# Editing an antibody Fv against a peptidase S8 pro-domain protein

The target is a peptidase S8 pro-domain domain-containing protein from Bursaphelenchus.

Target sequence, possibly a single domain: MADQVTLKLKEADDNKAKEVAELYGFEVKGESFMESHYFLHYSNPSLTVEQKQTQLEQLNSDPFVHWAKSTSPKSV

Starting Fv, numbered sequentially along each chain: VH: EVQLVESGGGLVQPGGSLRLSCAASGFTITGYFMTWVRQAPGKGLEWIGYINVLIDSTYYASWAKSRSTISRDTSKNTVYLQMGSLRAEDMAVYYCARISLSTKFSFDAWGQGTTVTVSS VL: AIRMTQSPSSFSASTGDRVTITCQASESTDYGVSWYQQKPGKAPKLLIYYNDNLESGVPSRFSGSGSGTDFTLTISSLQPEDFATYYCAQMDLTSRIASVFGGGTKVEIK

Structure prediction before any mutation:
């Protein structure tokens, strides 16, 4: 459940999405599903909950990132 | 109190290697990027590289990439710099520094440095 | 790769002077510019982060300004403890090949 993250960049940029995700230990999955929006997975799913929370906080601190949040795999 | 203490400096011969340690206290290094910066006598600051400690991911200045390794031991709250093929131009004070999210990725804590002297 | 061109390389000043140091980045990034003070034999100390934010414990006579590629550190009234070398820096966490620091500016007593 907590292994998927939704990323919104401040501007659409598929290459920047990959670079930013990799910097903080994420992997972009698929193509952008909406302008500036990307699905991410944790590159190492075996990290603790605390460690994954720290990664998400680091990602959210990046100046190219508008927001990032953990998402349920259940969607409409 | 946040503190960084570098060690492992000293006299090395040309072609030799250095292994420096940076022990951190007052914070846990896994929440930060950590970096190494050097300063030759009478010269400016020169960035070597950084590590995202949590994920063990490293990035280096182009001049440093082929002969430098930054690593960490989270159980000792310590980061390391190894550099080989040393030359006279590598004579410097080597600093470690913390890169913090709260200061927008600025170097907000520095060690006092450790001196590496390269003999001729 | 980001290059930081800092000027002047040195200058003399008196206590009470308004001091301005400039730094020019070769290209704009969103990571901002930080400013550091270094006294002889000491480690650098963070003064200003992300262009214009004053680091905790730093006197308010220090201020930063600028955006894009042109950045300035100002000391409104120079004090005896401010004679030092100052560096600007820009951290580009997404670049594999980047120059981080300016060349430095030495502020000497007149």

All structures and outcomes here are computed predictions, with nothing measured in the lab.

## The heavy-chain loops and CDR-L1

Mutant 1. Here's the takeaway for heavy-chain Asn52Phe with Phe105Gly: predicted binding deteriorates sharply from the starting design, which remains the current lead. Asn52 hydrogen-bonds to the backbone of target Leu23, and Phe105 rests on target Pro63. The mutant cannot be placed reliably, so its contacts are unknown. Phenylalanine cannot supply that hydrogen bond and glycine has no side chain to pack, so either edit could be responsible.

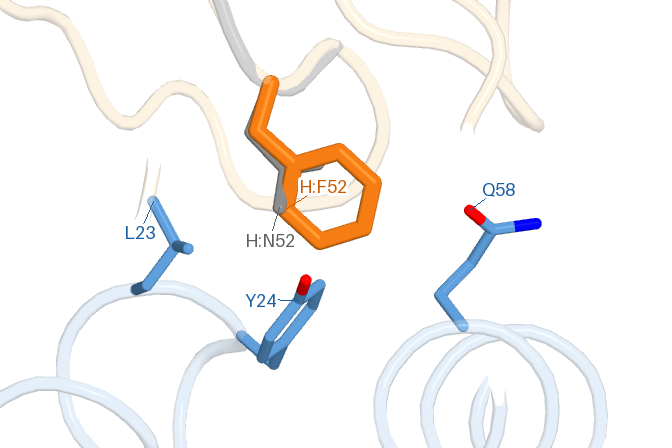
Heavy-chain Asn52Phe near target Leu23, Tyr24 and Gln58, with the old side chain gray, the new one orange and target residues blue. Here and below, any dashes link polar atoms that lie close in one sampled model; the discussion ignores those that don't recur across predictions.

Mutant 2. Note on heavy-chain Ile55Arg with Tyr59Phe: the pair greatly weakens predicted affinity. In the current lead, Ile55 lies against target Tyr24, Gly25 and Gln55, and Tyr59 against target Leu23. No trustworthy complex emerges. Putting a long, charged arginine into a packing position seems more disruptive than removing a hydroxyl, but the edits are not tested apart.

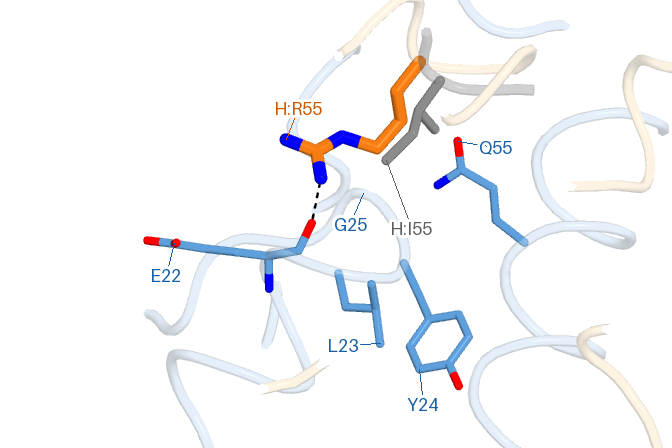
Heavy-chain Ile55Arg near target Tyr24, Gly25 and Gln55.

Mutant 3. In our computational screen, heavy-chain Gly31Ser with Leu54Asp is predicted to weaken binding severely. Gly31 grazes target Gln58, while Leu54 sits on a target helix at Gln51, Thr54 and Gln55. The mutant's placement is uncertain. Aspartate may be costly to withdraw from water at a site where leucine packs.

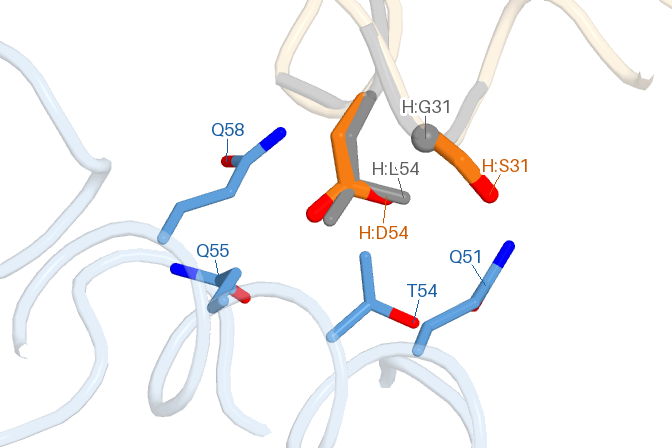
Heavy-chain Leu54Asp and Gly31Ser, overlaid on the earlier pose, with target Gln51, Thr54, Gln55 and Gln58.

Mutant 4. The variant with heavy-chain Tyr59Ser and light-chain Tyr31Arg roughly keeps its predicted affinity and is not carried forward. Ser59 gives up the packing on target Leu23. Arg31 trades tyrosine's hydrogen bond to target Asp62 for a salt bridge and still covers target Pro63 and Phe64. Light-chain Thr94 also reaches target Glu19, so gains and losses may cancel.

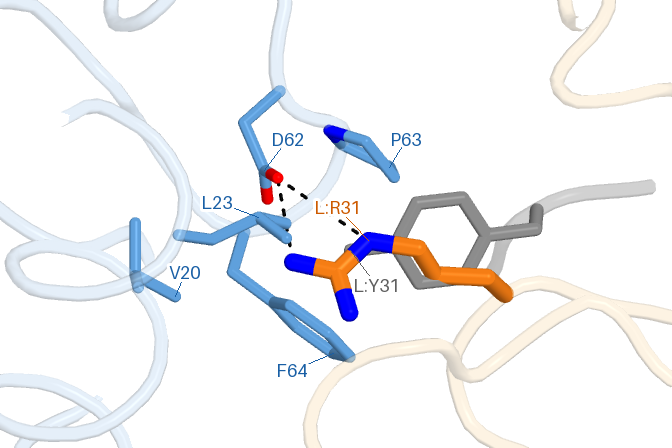
Light-chain Tyr31Arg near target Asp62, Pro63 and Phe64.

Mutant 5. For the binder carrying heavy-chain Tyr32Met and Asn52Arg, modelled association is strongly disfavored relative to the current lead. Tyr32 only brushes target Gln58, whereas Asn52 bonds to the target Leu23 backbone. The new contacts cannot be read with confidence. Both bulky replacements of Asn52 fare badly, suggesting a need for a compact polar group, though each comes with another edit.

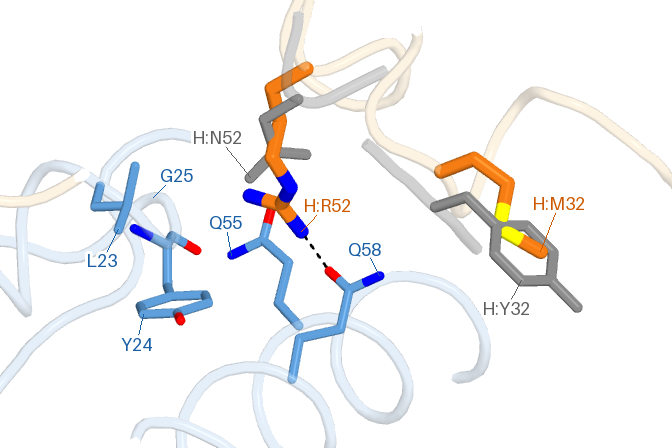
Heavy-chain Asn52Arg and Tyr32Met near target Leu23, Tyr24 and Gln58.

## CDR-H3, CDR-H1 and the light-chain loops

Mutant 6. The expected effect of heavy-chain Leu101Arg with light-chain Asp30Ser is stronger binding, and this becomes the current lead. Leu101 packs against target Gln58 and Ser61, while Arg101 merely skims target Glu57 and Ser61. Ser30 keeps aspartate's contact with target Phe64. These local contacts do not explain the gain, which may arise elsewhere in the light chain: Asp92 forms a salt bridge with target Lys16, Tyr31 adds packing on target Asp62, and Thr94 meets target Glu19.

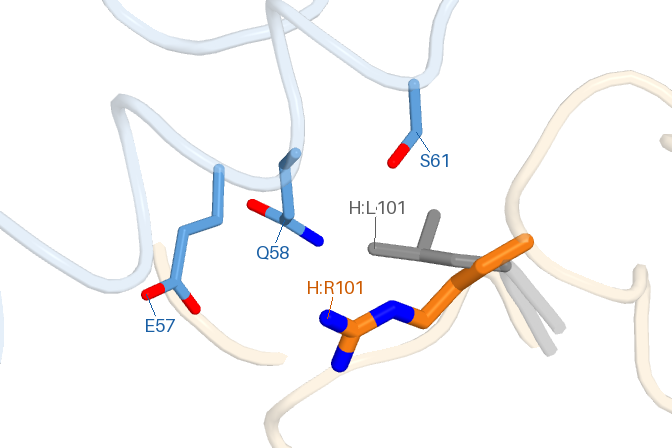
Heavy-chain Leu101Arg near target Glu57, Gln58 and Ser61.

Mutant 7. The takeaway for light-chain Ser30Asn with Thr94Phe: predicted binding deteriorates. Position 30 stays on target Phe64, and Phe94 adds target Leu23 to threonine's contact with target Glu19. Heavy-chain Arg101 gains a salt bridge to target Glu57, but light-chain Asp92 loses its bridge to target Lys16. The larger ring may shift how CDR-L3 sits.

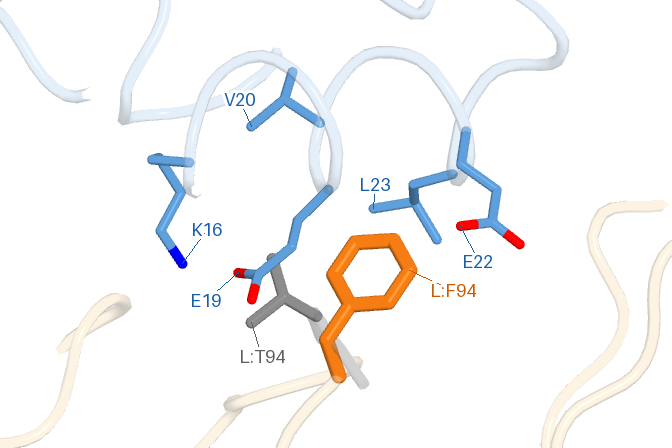
Light-chain Thr94Phe near target Lys16, Glu19 and Leu23.

Mutant 8. Note on heavy-chain Thr30Leu with light-chain Thr94Trp: the pair weakens modelled affinity. Leu30 loses a faint contact with target Gln58, and Trp94 leaves target Glu19 and only grazes target Leu23. Heavy-chain Arg101 gains a backbone hydrogen bond with target Ser61. A large aromatic at light-chain 94 again looks a poor fit.

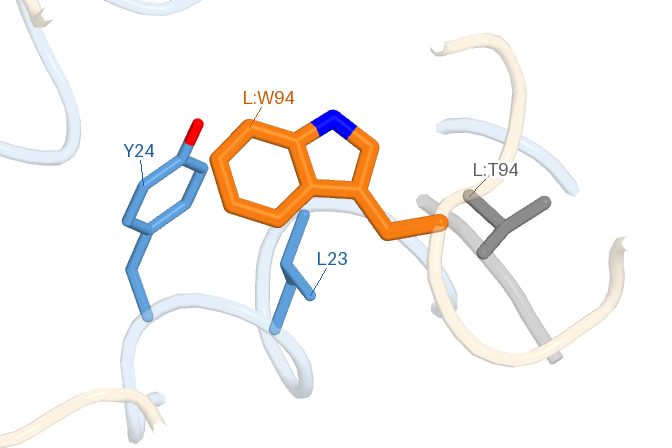
Light-chain Thr94Trp near target Leu23 and Tyr24, with the old binder overlaid on the new pose.

Mutant 9. Heavy-chain Tyr32Val with light-chain Tyr31Trp is predicted to strengthen binding, and both edits enter the current lead. Val32 brushes target Gln58 as tyrosine does. Trp31 drops the hydrogen bond to target Asp62 but still lies over target Asp62, Pro63 and Phe64; its broader ring may suit the proline and phenyl surfaces better.

Elsewhere, heavy-chain Arg101 packs and forms a salt bridge with target Glu57, and heavy-chain Phe105 moves from target Pro63 to Tyr24. Heavy-chain Ile55 loses target Gln55, and the bridge from light-chain Asp92 to target Lys16 disappears, so that bridge appears dispensable.

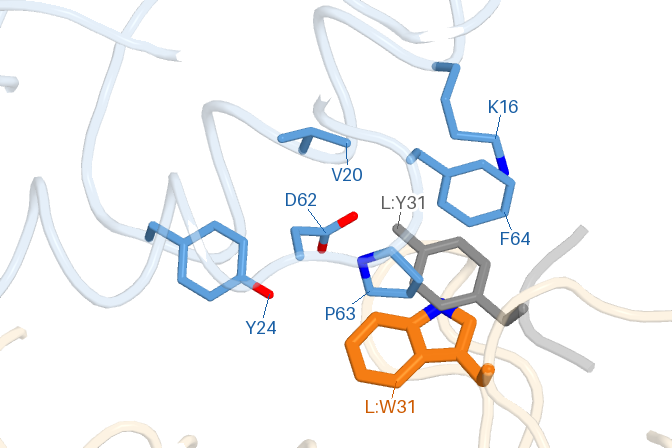
Light-chain Tyr31Trp near target Asp62, Pro63 and Phe64.

Mutant 10. The variant with heavy-chain Val32Gln and light-chain Trp31Tyr loses much of its predicted affinity. Position 32 stays in glancing contact with target Gln58. Tyr31 regains the hydrogen bond to target Asp62 but packs only against target Pro63 and Phe64. Heavy-chain Arg101 and Phe105 let go of target Glu57 and Tyr24, respectively. Heavy-chain Ile55 returns to target Gln55 and light-chain Thr94 bonds to target Lys16, apparently without compensating.

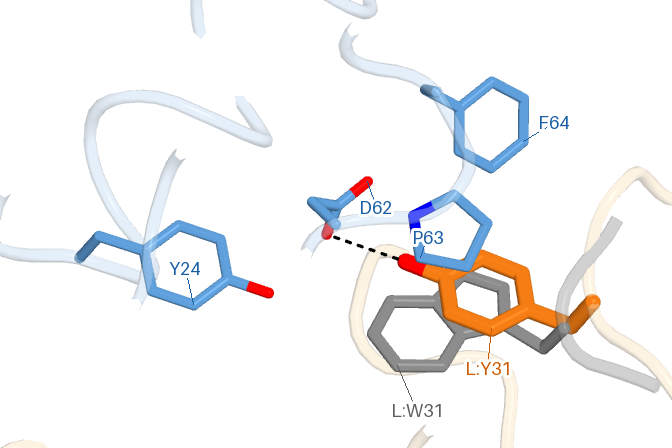
Light-chain Trp31Tyr near target Tyr24, Asp62, Pro63 and Phe64.

Mutant 11. With light-chain Trp31Tyr and Thr94Phe, computed association is heavily disfavored relative to the current lead. Tyr31 bonds to target Asp62 but loses target Phe64. In the current lead, Thr94 nestles among target Glu19, Val20 and Phe64 and hydrogen-bonds to target Asp62; Phe94, lacking a hydroxyl, contacts only target Glu19 and Leu23. Light-chain Ser95 also loses its hydrogen bond to target Lys16. Both edits plausibly contribute.

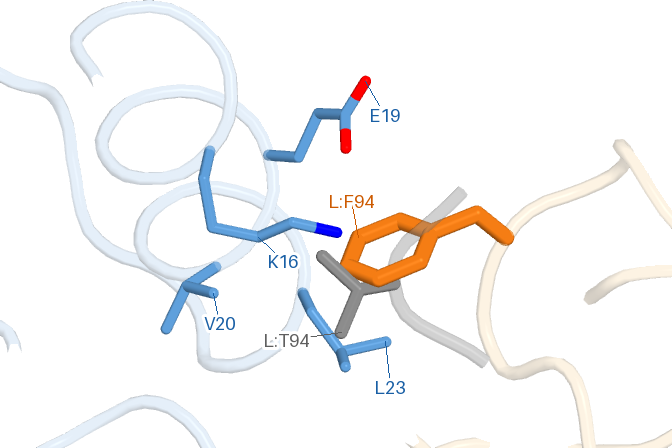
Light-chain Thr94Phe near target Lys16, Glu19, Val20 and Leu23, with the old binder overlaid on the new pose.

Mutant 12. The expected effect of heavy-chain Ser106Gly with light-chain Trp31Tyr is much weaker binding. Neither residue at 106 touches the target consistently, and Tyr31 retains only target Phe64. On the heavy chain, Ile55 trades target Gly25 for Gln55, Arg101 stops packing on target Glu57, and Phe105 leaves target Ser61. Every return to tyrosine accompanies a large drop, whatever its partner edit, which suggests that the tryptophan matters.

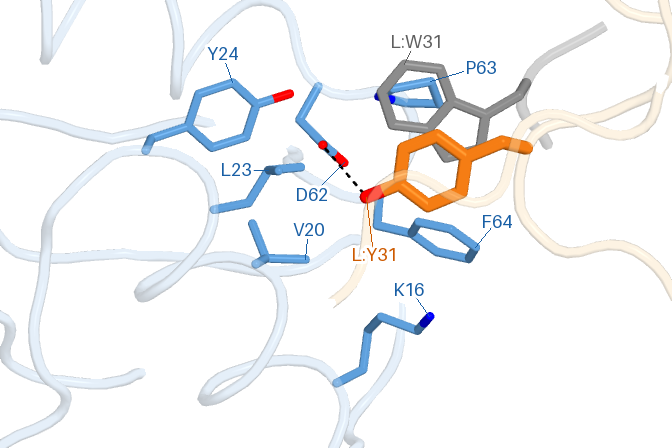
Light-chain Trp31Tyr with target residues including Asp62, Pro63 and Phe64.

## Around target Pro63, the Gln58 helix and the interface rim

Mutant 13. The takeaway for heavy-chain Phe105Met with light-chain Tyr50Trp: modelled binding deteriorates sharply. Met105 contacts target Pro63 in place of target Tyr24 and Ser61, and Trp50 turns a faint touch on that proline into packing. Heavy-chain Arg101 loses packing on target Glu57, while light-chain Thr94 and Ser95 lose their hydrogen bonds to target Asp62 and Lys16. Crowding around the proline may unseat the neighboring loops.

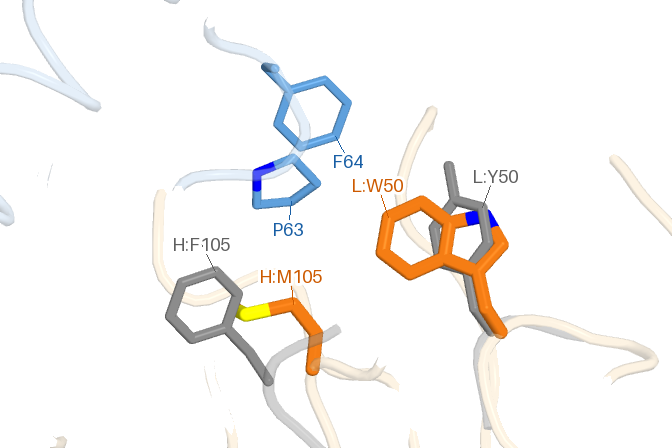
Heavy-chain Phe105Met and light-chain Tyr50Trp near target Pro63 and Phe64, with the old binder overlaid on the new pose.

Mutant 14. Note on heavy-chain Gly31Arg with Leu54Phe: the pair greatly weakens predicted affinity. In the current lead, Gly31 makes a backbone hydrogen bond with target Gln58, and Leu54 rests on target Gln51, Thr54 and Gln55. The mutant has no dependable binding geometry. These loops may approach the helix too closely to accept extra bulk.

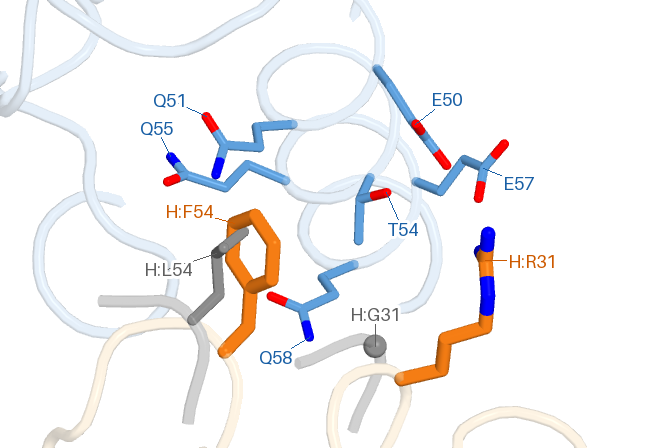
Heavy-chain Leu54Phe and Gly31Arg near target Gln51, Thr54, Gln55 and Gln58.

Mutant 15. In our screen, heavy-chain Arg101His with Ser106Gly is predicted to strengthen binding, and it becomes the current lead. His101 still packs against target Glu57 and Gln58, but gives up the salt bridge and the contact with target Ser61. Position 106 still makes no lasting contact. The contacts do not explain the gain; a compact ring or a more pliable loop might help. The presence of Gly106 here further implicates Trp31Tyr in mutant 12.

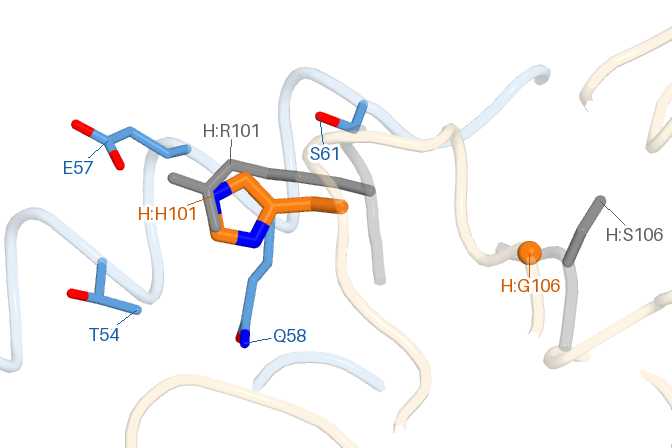
Heavy-chain Arg101His and Ser106Gly with target Thr54, Glu57, Gln58 and Ser61.

Mutant 16. The variant with heavy-chain Thr30Ser and light-chain Ser95Arg keeps about the same predicted affinity, so the current lead stands. Neither position engages the target steadily before or after the edits, which probably explains the tolerance.

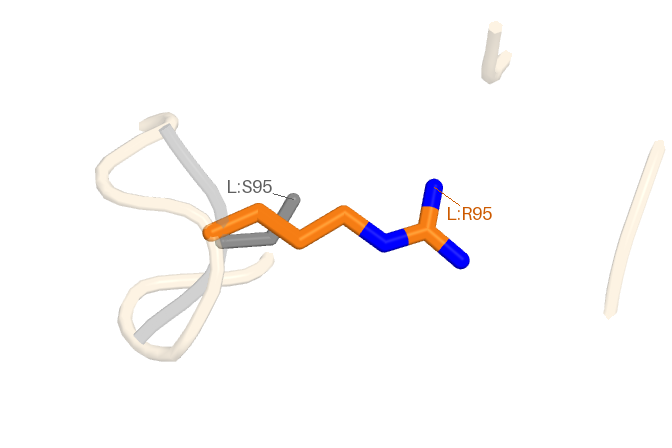
Light-chain Ser95Arg, with no target residue near enough to draw.

## The whole interface

The best design overall is mutant 15, predicted to bind far better than the start, with a confidently modelled interface. It carries heavy-chain Tyr32Val, Leu101His and Ser106Gly, plus light-chain Asp30Ser and Tyr31Trp.

Final sequence: VH: EVQLVESGGGLVQPGGSLRLSCAASGFTITGVFMTWVRQAPGKGLEWIGYINVLIDSTYYASWAKSRSTISRDTSKNTVYLQMGSLRAEDMAVYYCARISHSTKFGFDAWGQGTTVTVSS VL: AIRMTQSPSSFSASTGDRVTITCQASESTSWGVSWYQQKPGKAPKLLIYYNDNLESGVPSRFSGSGSGTDFTLTISSLQPEDFATYYCAQMDLTSRIASVFGGGTKVEIK

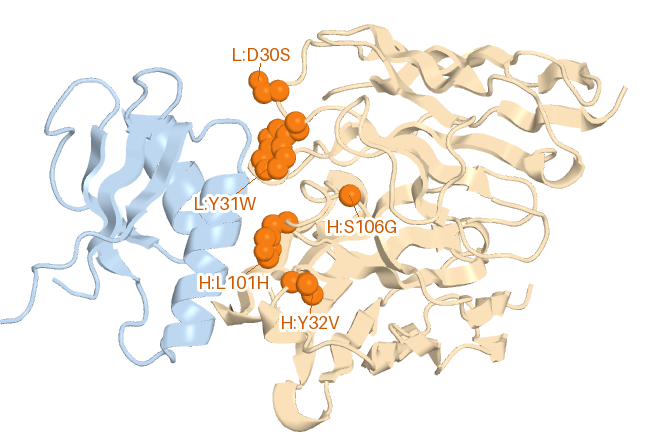
The final complex, with the target pale blue, the binder pale orange and side chains that differ from the start as orange spheres.

Because every mutant pairs two edits, preferences at single positions are inferences. The predictions favor a hydrophobic, largely aromatic surround for target Leu23, built from heavy-chain Phe33, Tyr50 and Tyr59 and light-chain Leu93, with compact heavy-chain Asn52 bonding to its backbone. They favor aliphatic heavy-chain Leu54 and Ile55 nearby, and tiny Gly31 with the rings of His101 and Phe105, all heavy-chain, around target Gln58. Over target Asp62, Pro63 and Phe64, they favor a broad tryptophan at light-chain 31, supported by small residues at light-chain 30 and 94.

The predictions argue against bulk at heavy-chain 52, aspartate or phenylalanine at heavy-chain 54, and arginine at heavy-chain 55. They also disfavor replacing heavy-chain Gly31, removing the ring at heavy-chain 105, and placing large aromatics at light-chain 94.